Designing a minibinder for the pre-rRNA-processing protein TSR2 homolog

The target is the pre-rRNA-processing protein TSR2 homolog from Taeniidae.

Target sequence: MDTPLSRYIQKVFSSWTVLRIAEQQCSGGMDTPRKIRDLVPYITQRLTRQTQAYNIAEWLNEYLCQVLNVLCEDDSHFDVADLISEAYSLHLAGKINQIIELTAKVPAACDLSSCSSQVVCDEAVVSDISEESGGSSDPDNSDHGLEMDIN

Starting binder sequence: PSPYERVAAAIPESEAGRRRARRVMRRLAPRMTPAQKQRSHVLRKAMKKDPAAVQQEILELWRSV

Predicted structure:
Amino acid sequence: MDTPLSRYIQKVFSSWTVLRIAEQQCSGGMDTPRKIRDLVPYITQRLTRQTQAYNIAEWLNEYLCQVLNVLCEDDSHFDVADLISEAYSLHLAGKINQIIELTAKVPAACDLSSCSSQVVCDEAVVSDISEESGGSSDPDNSDHGLEMDIN
Amino acid sequence: PSPYERVAAAIPESEAGRRRARRVMRRLAPRMTPAQKQRSHVLRKAMKKDPAAVQQEILELWRSV
Repeated sequence: MDTPLSRYIQKVFSSWTVLRIAEQQCSGGMDTPRKIRDLVPYITQRLTRQTQAYNIAEWLNEYLCQVLNVLCEDDSHFDVADLISEAYSLHLAGKINQIIELTAKVPAACDLSSCSSQVVCDEAVVSDISEESGGSSDPDNSDHGLEMDIN
Repeated sequence: PSPYERVAAAIPESEAGRRRARRVMRRLAPRMTPAQKQRSHVLRKAMKKDPAAVQQEILELWRSV
């Protein structure tokens, strides 16, 4: 469905580093580009008035892990979830022009090279994703109290 | 110190410590209540900006799960 909300989400995803990594590495197999495009309707079809940002973050993480075989180790999916939640609130309020304004403000991929920070004094960039974030190092020691939690 | 205390102590020290903390949070997420998930969302974002400021709150979250 081509709505202002879906166009906003598409643009946000086009600048999202973990999705660019997945596309570059074909981590979802031969269908990786289609699977990345399908993430938009996967999210928009699940949104309800009761949806909170943490729900969206969980959906993003599930899709990244299960469909695209990448881990979002920098937790940037929480920032993306907040953006989607804000846009969805505008969508429910019928504030189409505000969604269009948000879309215009989404940085192109060049945001990765220049955003925040010309501010040399802090690491204010929300995107601090390291390359190869899916390659989580195993715990250096076998701290079994941590490894046994989740299956 | 408990395993959670050791991981939490590393949060302000290094990116490796923060990666381990994110792994703990991912492992605990299926056991969290909606309120705990909401808190985890806030704390994981804040850890990126000021890890020392949220270290104790993250530990308290883990203990509450």

All structures and outcomes here are computational predictions, and none has been tested by experiment.

The first design puts leucine in place of Lys45, on the binder's third helix. The lysine lies against the target's Phe78 and forms salt bridges with its Asp79 and Asp82. Predicted affinity increases greatly, and this design becomes the template for further changes. The binder shifts, with leucine still against Phe78 and Asp79 but no longer reaching Asp82. A compact hydrophobic group beside the aromatic ring is probably worth more than the exposed salt bridges.

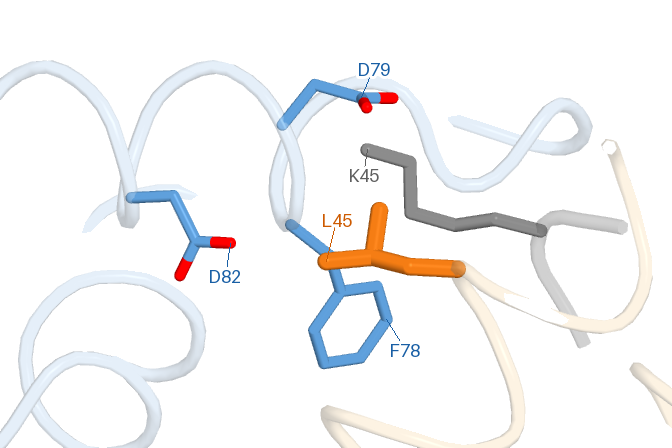
Leucine (orange) in place of Lys45 (gray), with target Phe78, Asp79 and Asp82 in blue. The close-ups each come from a single predicted structure, whose polar contacts are dashed; the text counts only contacts that most of the models share.

Next come tyrosine in place of Arg20, leucine in place of Gln38 and serine in place of Leu45. Arg20, on the second helix, grazes Asp143 and Glu147 in the target's tail, Gln38 on the third rests on target Tyr54, and Leu45 covers Phe78 and Asp79. The combination is predicted to be strongly deleterious, with no reliable placement of the binder. Losing the leucine is a plausible cause, though the changes cannot be separated here.

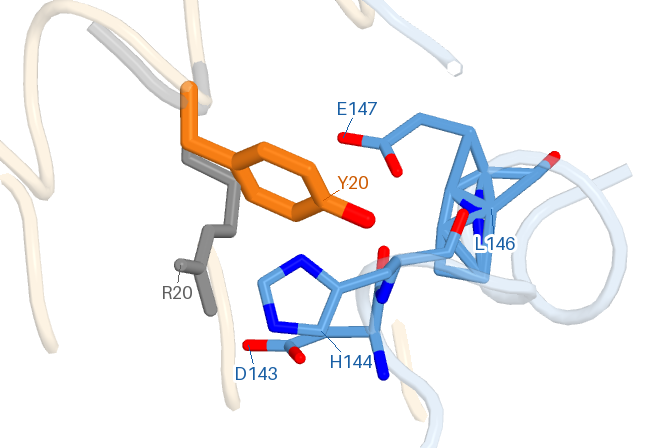
Tyrosine in place of Arg20, near target Asp143, His144, Leu146 and Glu147.

Tyrosine in place of His41 alters a third-helix residue that sits against target Ala53, Tyr54 and Phe78 and hydrogen bonds to Asp82 and the Phe78 backbone. Predicted affinity decreases sharply, and the binder's position becomes uncertain. The larger ring probably cannot fit this niche while keeping the histidine's hydrogen bonds.

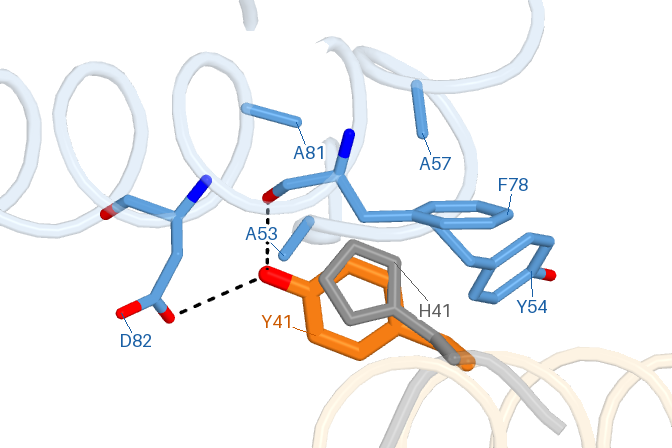
Tyrosine in place of His41, among target Ala53, Tyr54, Phe78 and Asp82.

Another design has alanine in place of Pro3 on the first helix, and glutamine in place of both Arg19 and Arg23 on the second. The proline touches target Ile150, while the arginines only brush Glu73 and Glu147, respectively. This is predicted to be beneficial and becomes the template. In a shifted pose, Ala3 meets target Met148, Gln19 hydrogen bonds to the Glu73 backbone, and Gln23 to Asn141. The binder's Arg22 also trades its bond to the Glu73 backbone for a salt bridge with target Asp75. Any of these could contribute.

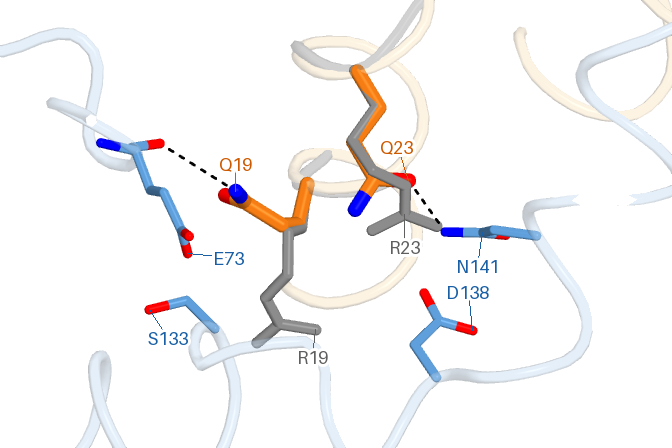
Glutamine in place of Arg19 and Arg23, with target Glu73 and Asn141.

Glutamine is then tried in place of Arg44, a third-helix residue that lies across target Phe78 and makes a salt bridge with Asp75. The change is predicted to be highly deleterious, leaving no well-defined complex. A shorter, neutral side chain cannot supply the ion pair, which appears to anchor the helix.

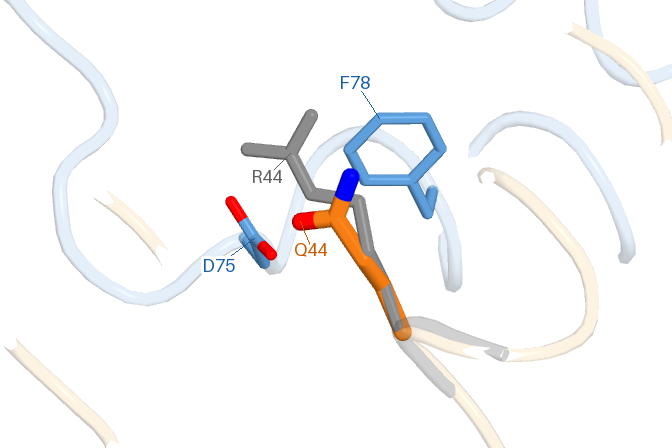
Glutamine in place of Arg44, beside target Asp75 and Phe78.

The following design combines phenylalanine in place of Tyr4, isoleucine in place of Val7 and tyrosine in place of Arg44. Tyr4 and Val7 both touch target Met148, Tyr4 also bonding to its backbone and contacting Asn151, while Arg44 holds Asp75 and Phe78. There is a large decrease in predicted affinity, and no dependable pose. The lost arginine charge could suffice to explain it, although the first-helix changes may add to it.

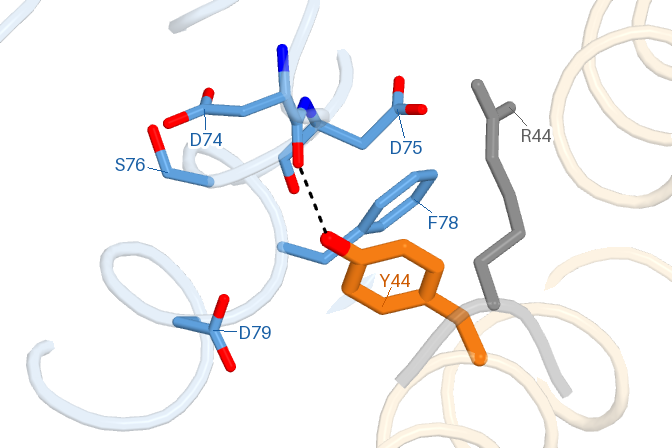
Tyrosine in place of Arg44, with target Asp75, Phe78 and Asp79.

Glutamine in place of Arg20, asparagine in place of His41 and glutamate in place of Arg44 are tried together. In the template, Arg20 touches target Asn141, His41 fills the niche by Tyr54 and Asp82, and Arg44 pairs with Asp75. Predicted affinity decreases steeply, and the binder finds no clear position. Glutamate would likely repel Asp75, and asparagine lacks the histidine ring's packing surface.

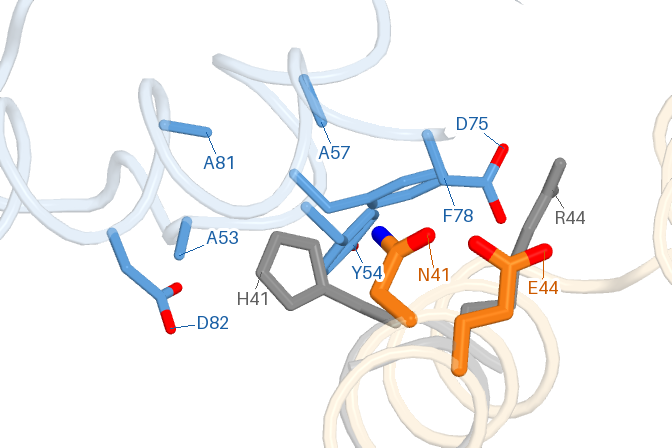
Asparagine in place of His41 and glutamate in place of Arg44, with target Tyr54, Asp75, Phe78 and Asp82.

Tyrosine in place of Arg20 now appears alone, replacing the side chain that rests on target Asn141. It is predicted to be strongly deleterious. The binder moves, and the tyrosine finds no lasting partner on the target. So small a lost contact does not readily explain so large an effect.

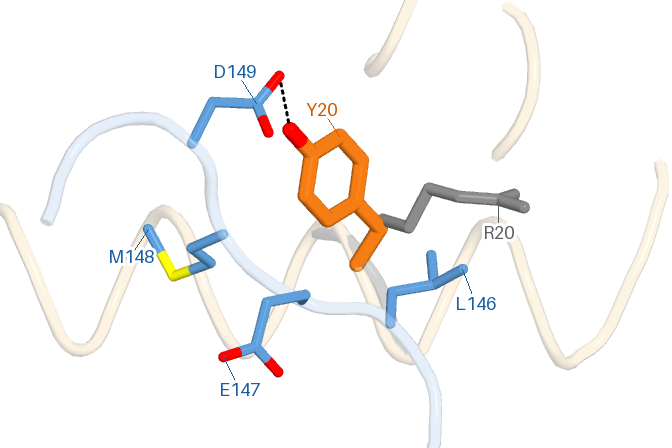
Tyrosine in place of Arg20, with target Leu146, Glu147, Met148 and Asp149.

With methionine in place of Leu45, a different hydrophobic side chain takes the position against target Phe78 and Asp79. Predicted affinity decreases greatly. The pose shifts, yet methionine touches the same residues, so the contacts offer no explanation. Perhaps leucine's branched shape suits this spot better than a long, flexible chain such as methionine or lysine.

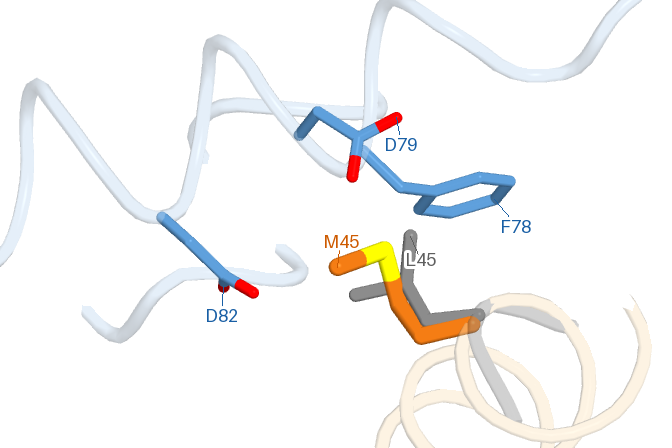
Methionine in place of Leu45, beside target Phe78, Asp79 and Asp82.

On the second helix, isoleucine goes in place of Arg22, which leans on target Asp75 and forms a salt bridge with it. The change is predicted to be severely deleterious, and no convincing complex emerges. A short nonpolar side chain presumably has nothing to offer this acidic loop.

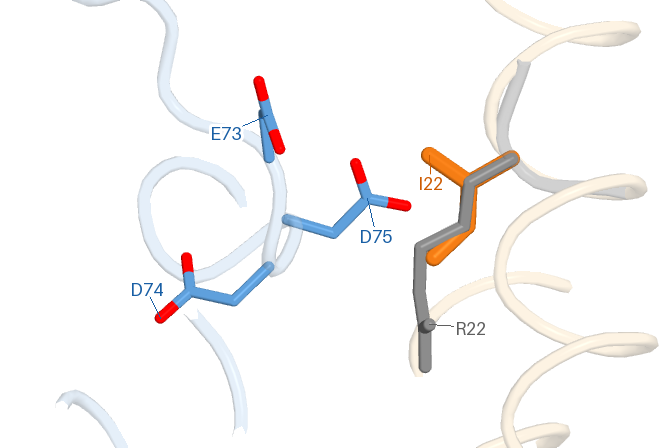
Isoleucine in place of Arg22, by target Glu73, Asp74 and Asp75.

The next design has proline in place of Ala3 and arginine in place of Gln19, both as in the starting binder, plus phenylalanine in place of Met25 on the second helix. Ala3 touches target Met148, Gln19 bonds to the Glu73 backbone, and Met25 has no consistent contact. Predicted affinity increases, making this the template. None of the new residues engages the target steadily, but the pose shifts and the binder's Arg22 regains the Glu73 backbone at the cost of its Asp75 salt bridge. Phenylalanine might alter the binder's internal packing, though the contacts do not establish a cause.

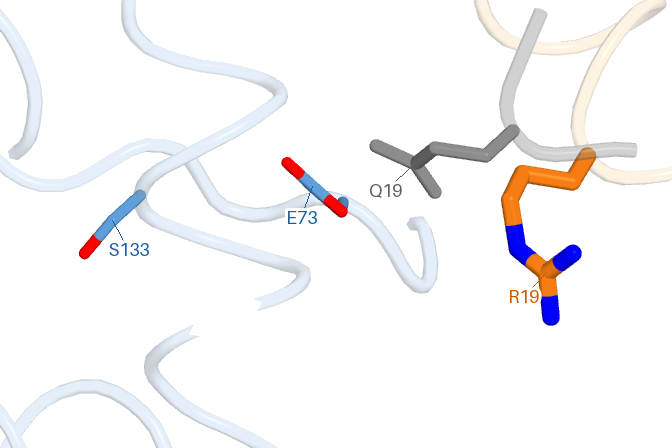
Arginine in place of Gln19, with target Glu73 and Ser133.

Aspartate in place of Pro3 is then combined with tyrosine in place of both Arg6 and Arg22. Of these, only Arg22 holds the target, bonding to the Glu73 backbone and lying along Asp74 and Asp75. The set is predicted to be highly deleterious, with the binder's placement unresolved. Given the isoleucine result, removing Arg22 is the likeliest reason.

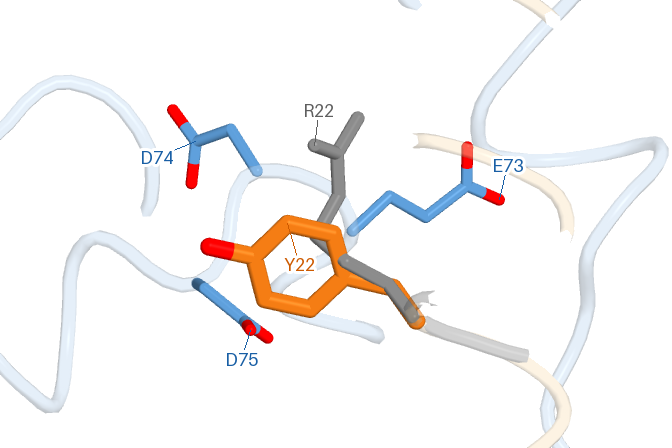
Tyrosine in place of Arg22, by target Glu73, Asp74 and Asp75.

Another combination is serine in place of Arg22, tryptophan in place of Arg27 and glutamate in place of Leu45. Arg22 lies on the target's acidic loop, Arg27 hydrogen bonds to the backbone of its Glu147, and Leu45 covers Phe78 and Asp79. Predicted affinity decreases sharply, and no trustworthy pose remains. Besides the loss of Arg22, a negative charge next to Asp79 is probably unfavorable.

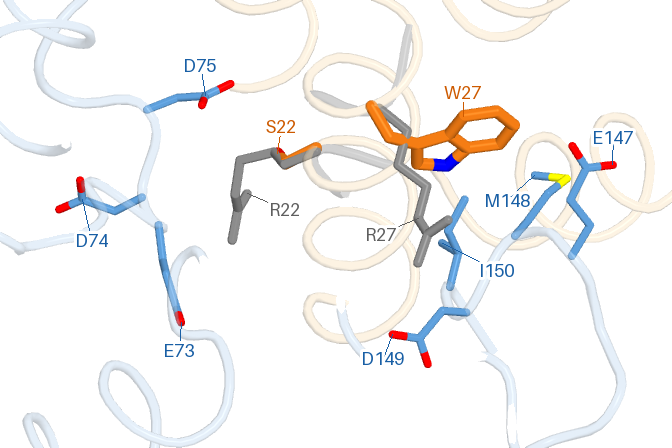
Tryptophan in place of Arg27 and serine in place of Arg22, with target Glu73 to Asp75 and Glu147 to Ile150.

Leucine in place of Arg20, serine in place of Gln23 and leucine in place of Val24 all alter second-helix residues with no persistent target contact in this template. The result is predicted to be neutral, and the template stays. As the binder shifts, its Leu24 grazes target Ile150 and its Tyr4 settles against the same residue. These tail contacts seem to add little, and position 20 evidently need not be arginine in this setting.

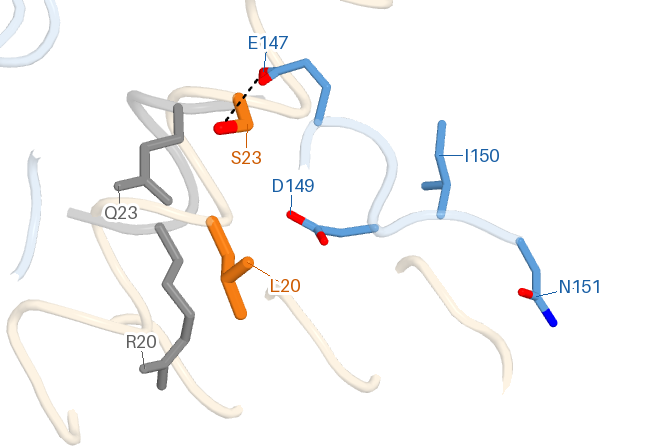
Serine in place of Gln23 and leucine in place of Arg20, with target Glu147, Asp149, Ile150 and Asn151.

Then come arginine in place of Gln23, glutamate in place of Gln38 and arginine in place of Lys48. Gln23 has no steady partner, while Gln38 bonds to target Gln52 and rests on Tyr54. Lys48, on the third helix, bonds to the backbone of target Asp74 and Asp75 and pairs with Asp79. Together the changes are predicted to be strongly deleterious. In the shifted pose, Arg23 gains salt bridges to target Asp143 and Glu147, but Glu38 loses Gln52, and Arg48 loses the Asp75 backbone bond while keeping Asp79 and adding Ser76. The lost hydrogen bonds, or a new carboxylate on an acidic surface, may outweigh the gains at the tail.

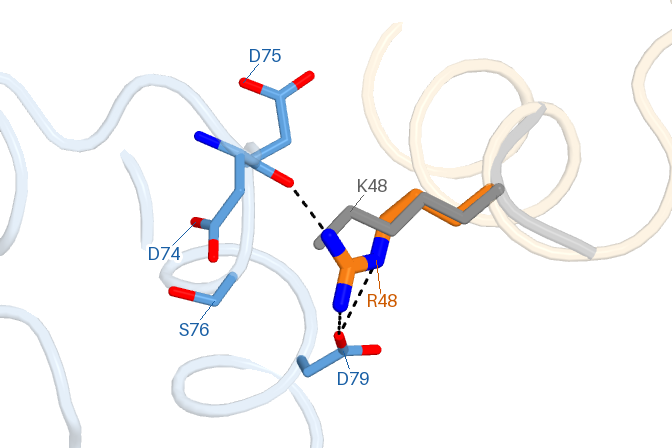
Arginine in place of Lys48, with target Asp74, Asp75, Ser76 and Asp79.

A further design puts tyrosine in place of Pro3, glutamate in place of Arg20 and tyrosine in place of His41. Only His41 has stable contacts, with target Ala53, Tyr54, Phe78 and Asp82. Predicted affinity decreases greatly, and the binder cannot be placed with confidence. Tyrosine at 41 does the same alone, so it is the probable cause.

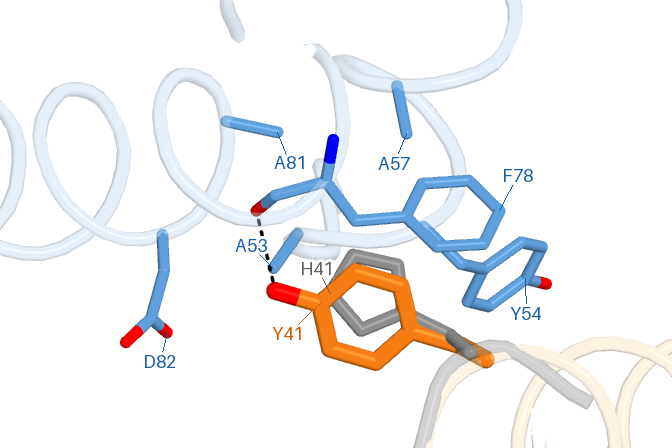
Tyrosine in place of His41, with target Ala53, Tyr54, Phe78 and Asp82.

The best design overall is the template that introduces Phe25. It differs from the start by glutamine in place of Arg23, phenylalanine in place of Met25 and leucine in place of Lys45, and it has a confidently modelled interface and much higher predicted affinity.

Final binder sequence: PSPYERVAAAIPESEAGRRRARQVFRRLAPRMTPAQKQRSHVLRLAMKKDPAAVQQEILELWRSV

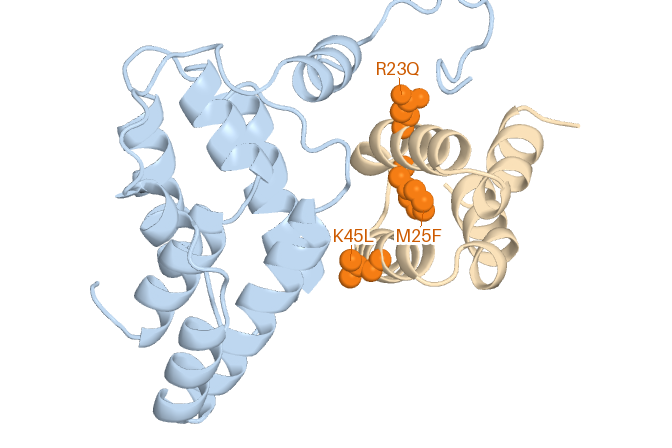
The final complex, with the target pale blue, the binder pale orange and side chains that differ from the start as orange spheres.

The predictions favor a binder that lays its third helix over the target's Tyr54 and Phe78 and meets the surrounding acidic residues with positive charge. Single changes support histidine at binder position 41, in the niche by Asp82; arginine at 44, spanning Asp75 and Phe78; leucine at 45, against Phe78; and arginine at 22, on the loop from Glu73 to Asp75. The binder's Gln38 and Lys48 look worth keeping, though they are changed only in combinations, and its Lys37 pairs with target Glu58 but is never varied.

The predictions disfavor tyrosine at 20 or 41, uncharged or acidic replacements for Arg44, uncharged ones for Arg22, and long flexible or charged side chains at 45. Contacts with the target's tail vary from pose to pose, and adding them is no dependable way to raise predicted affinity.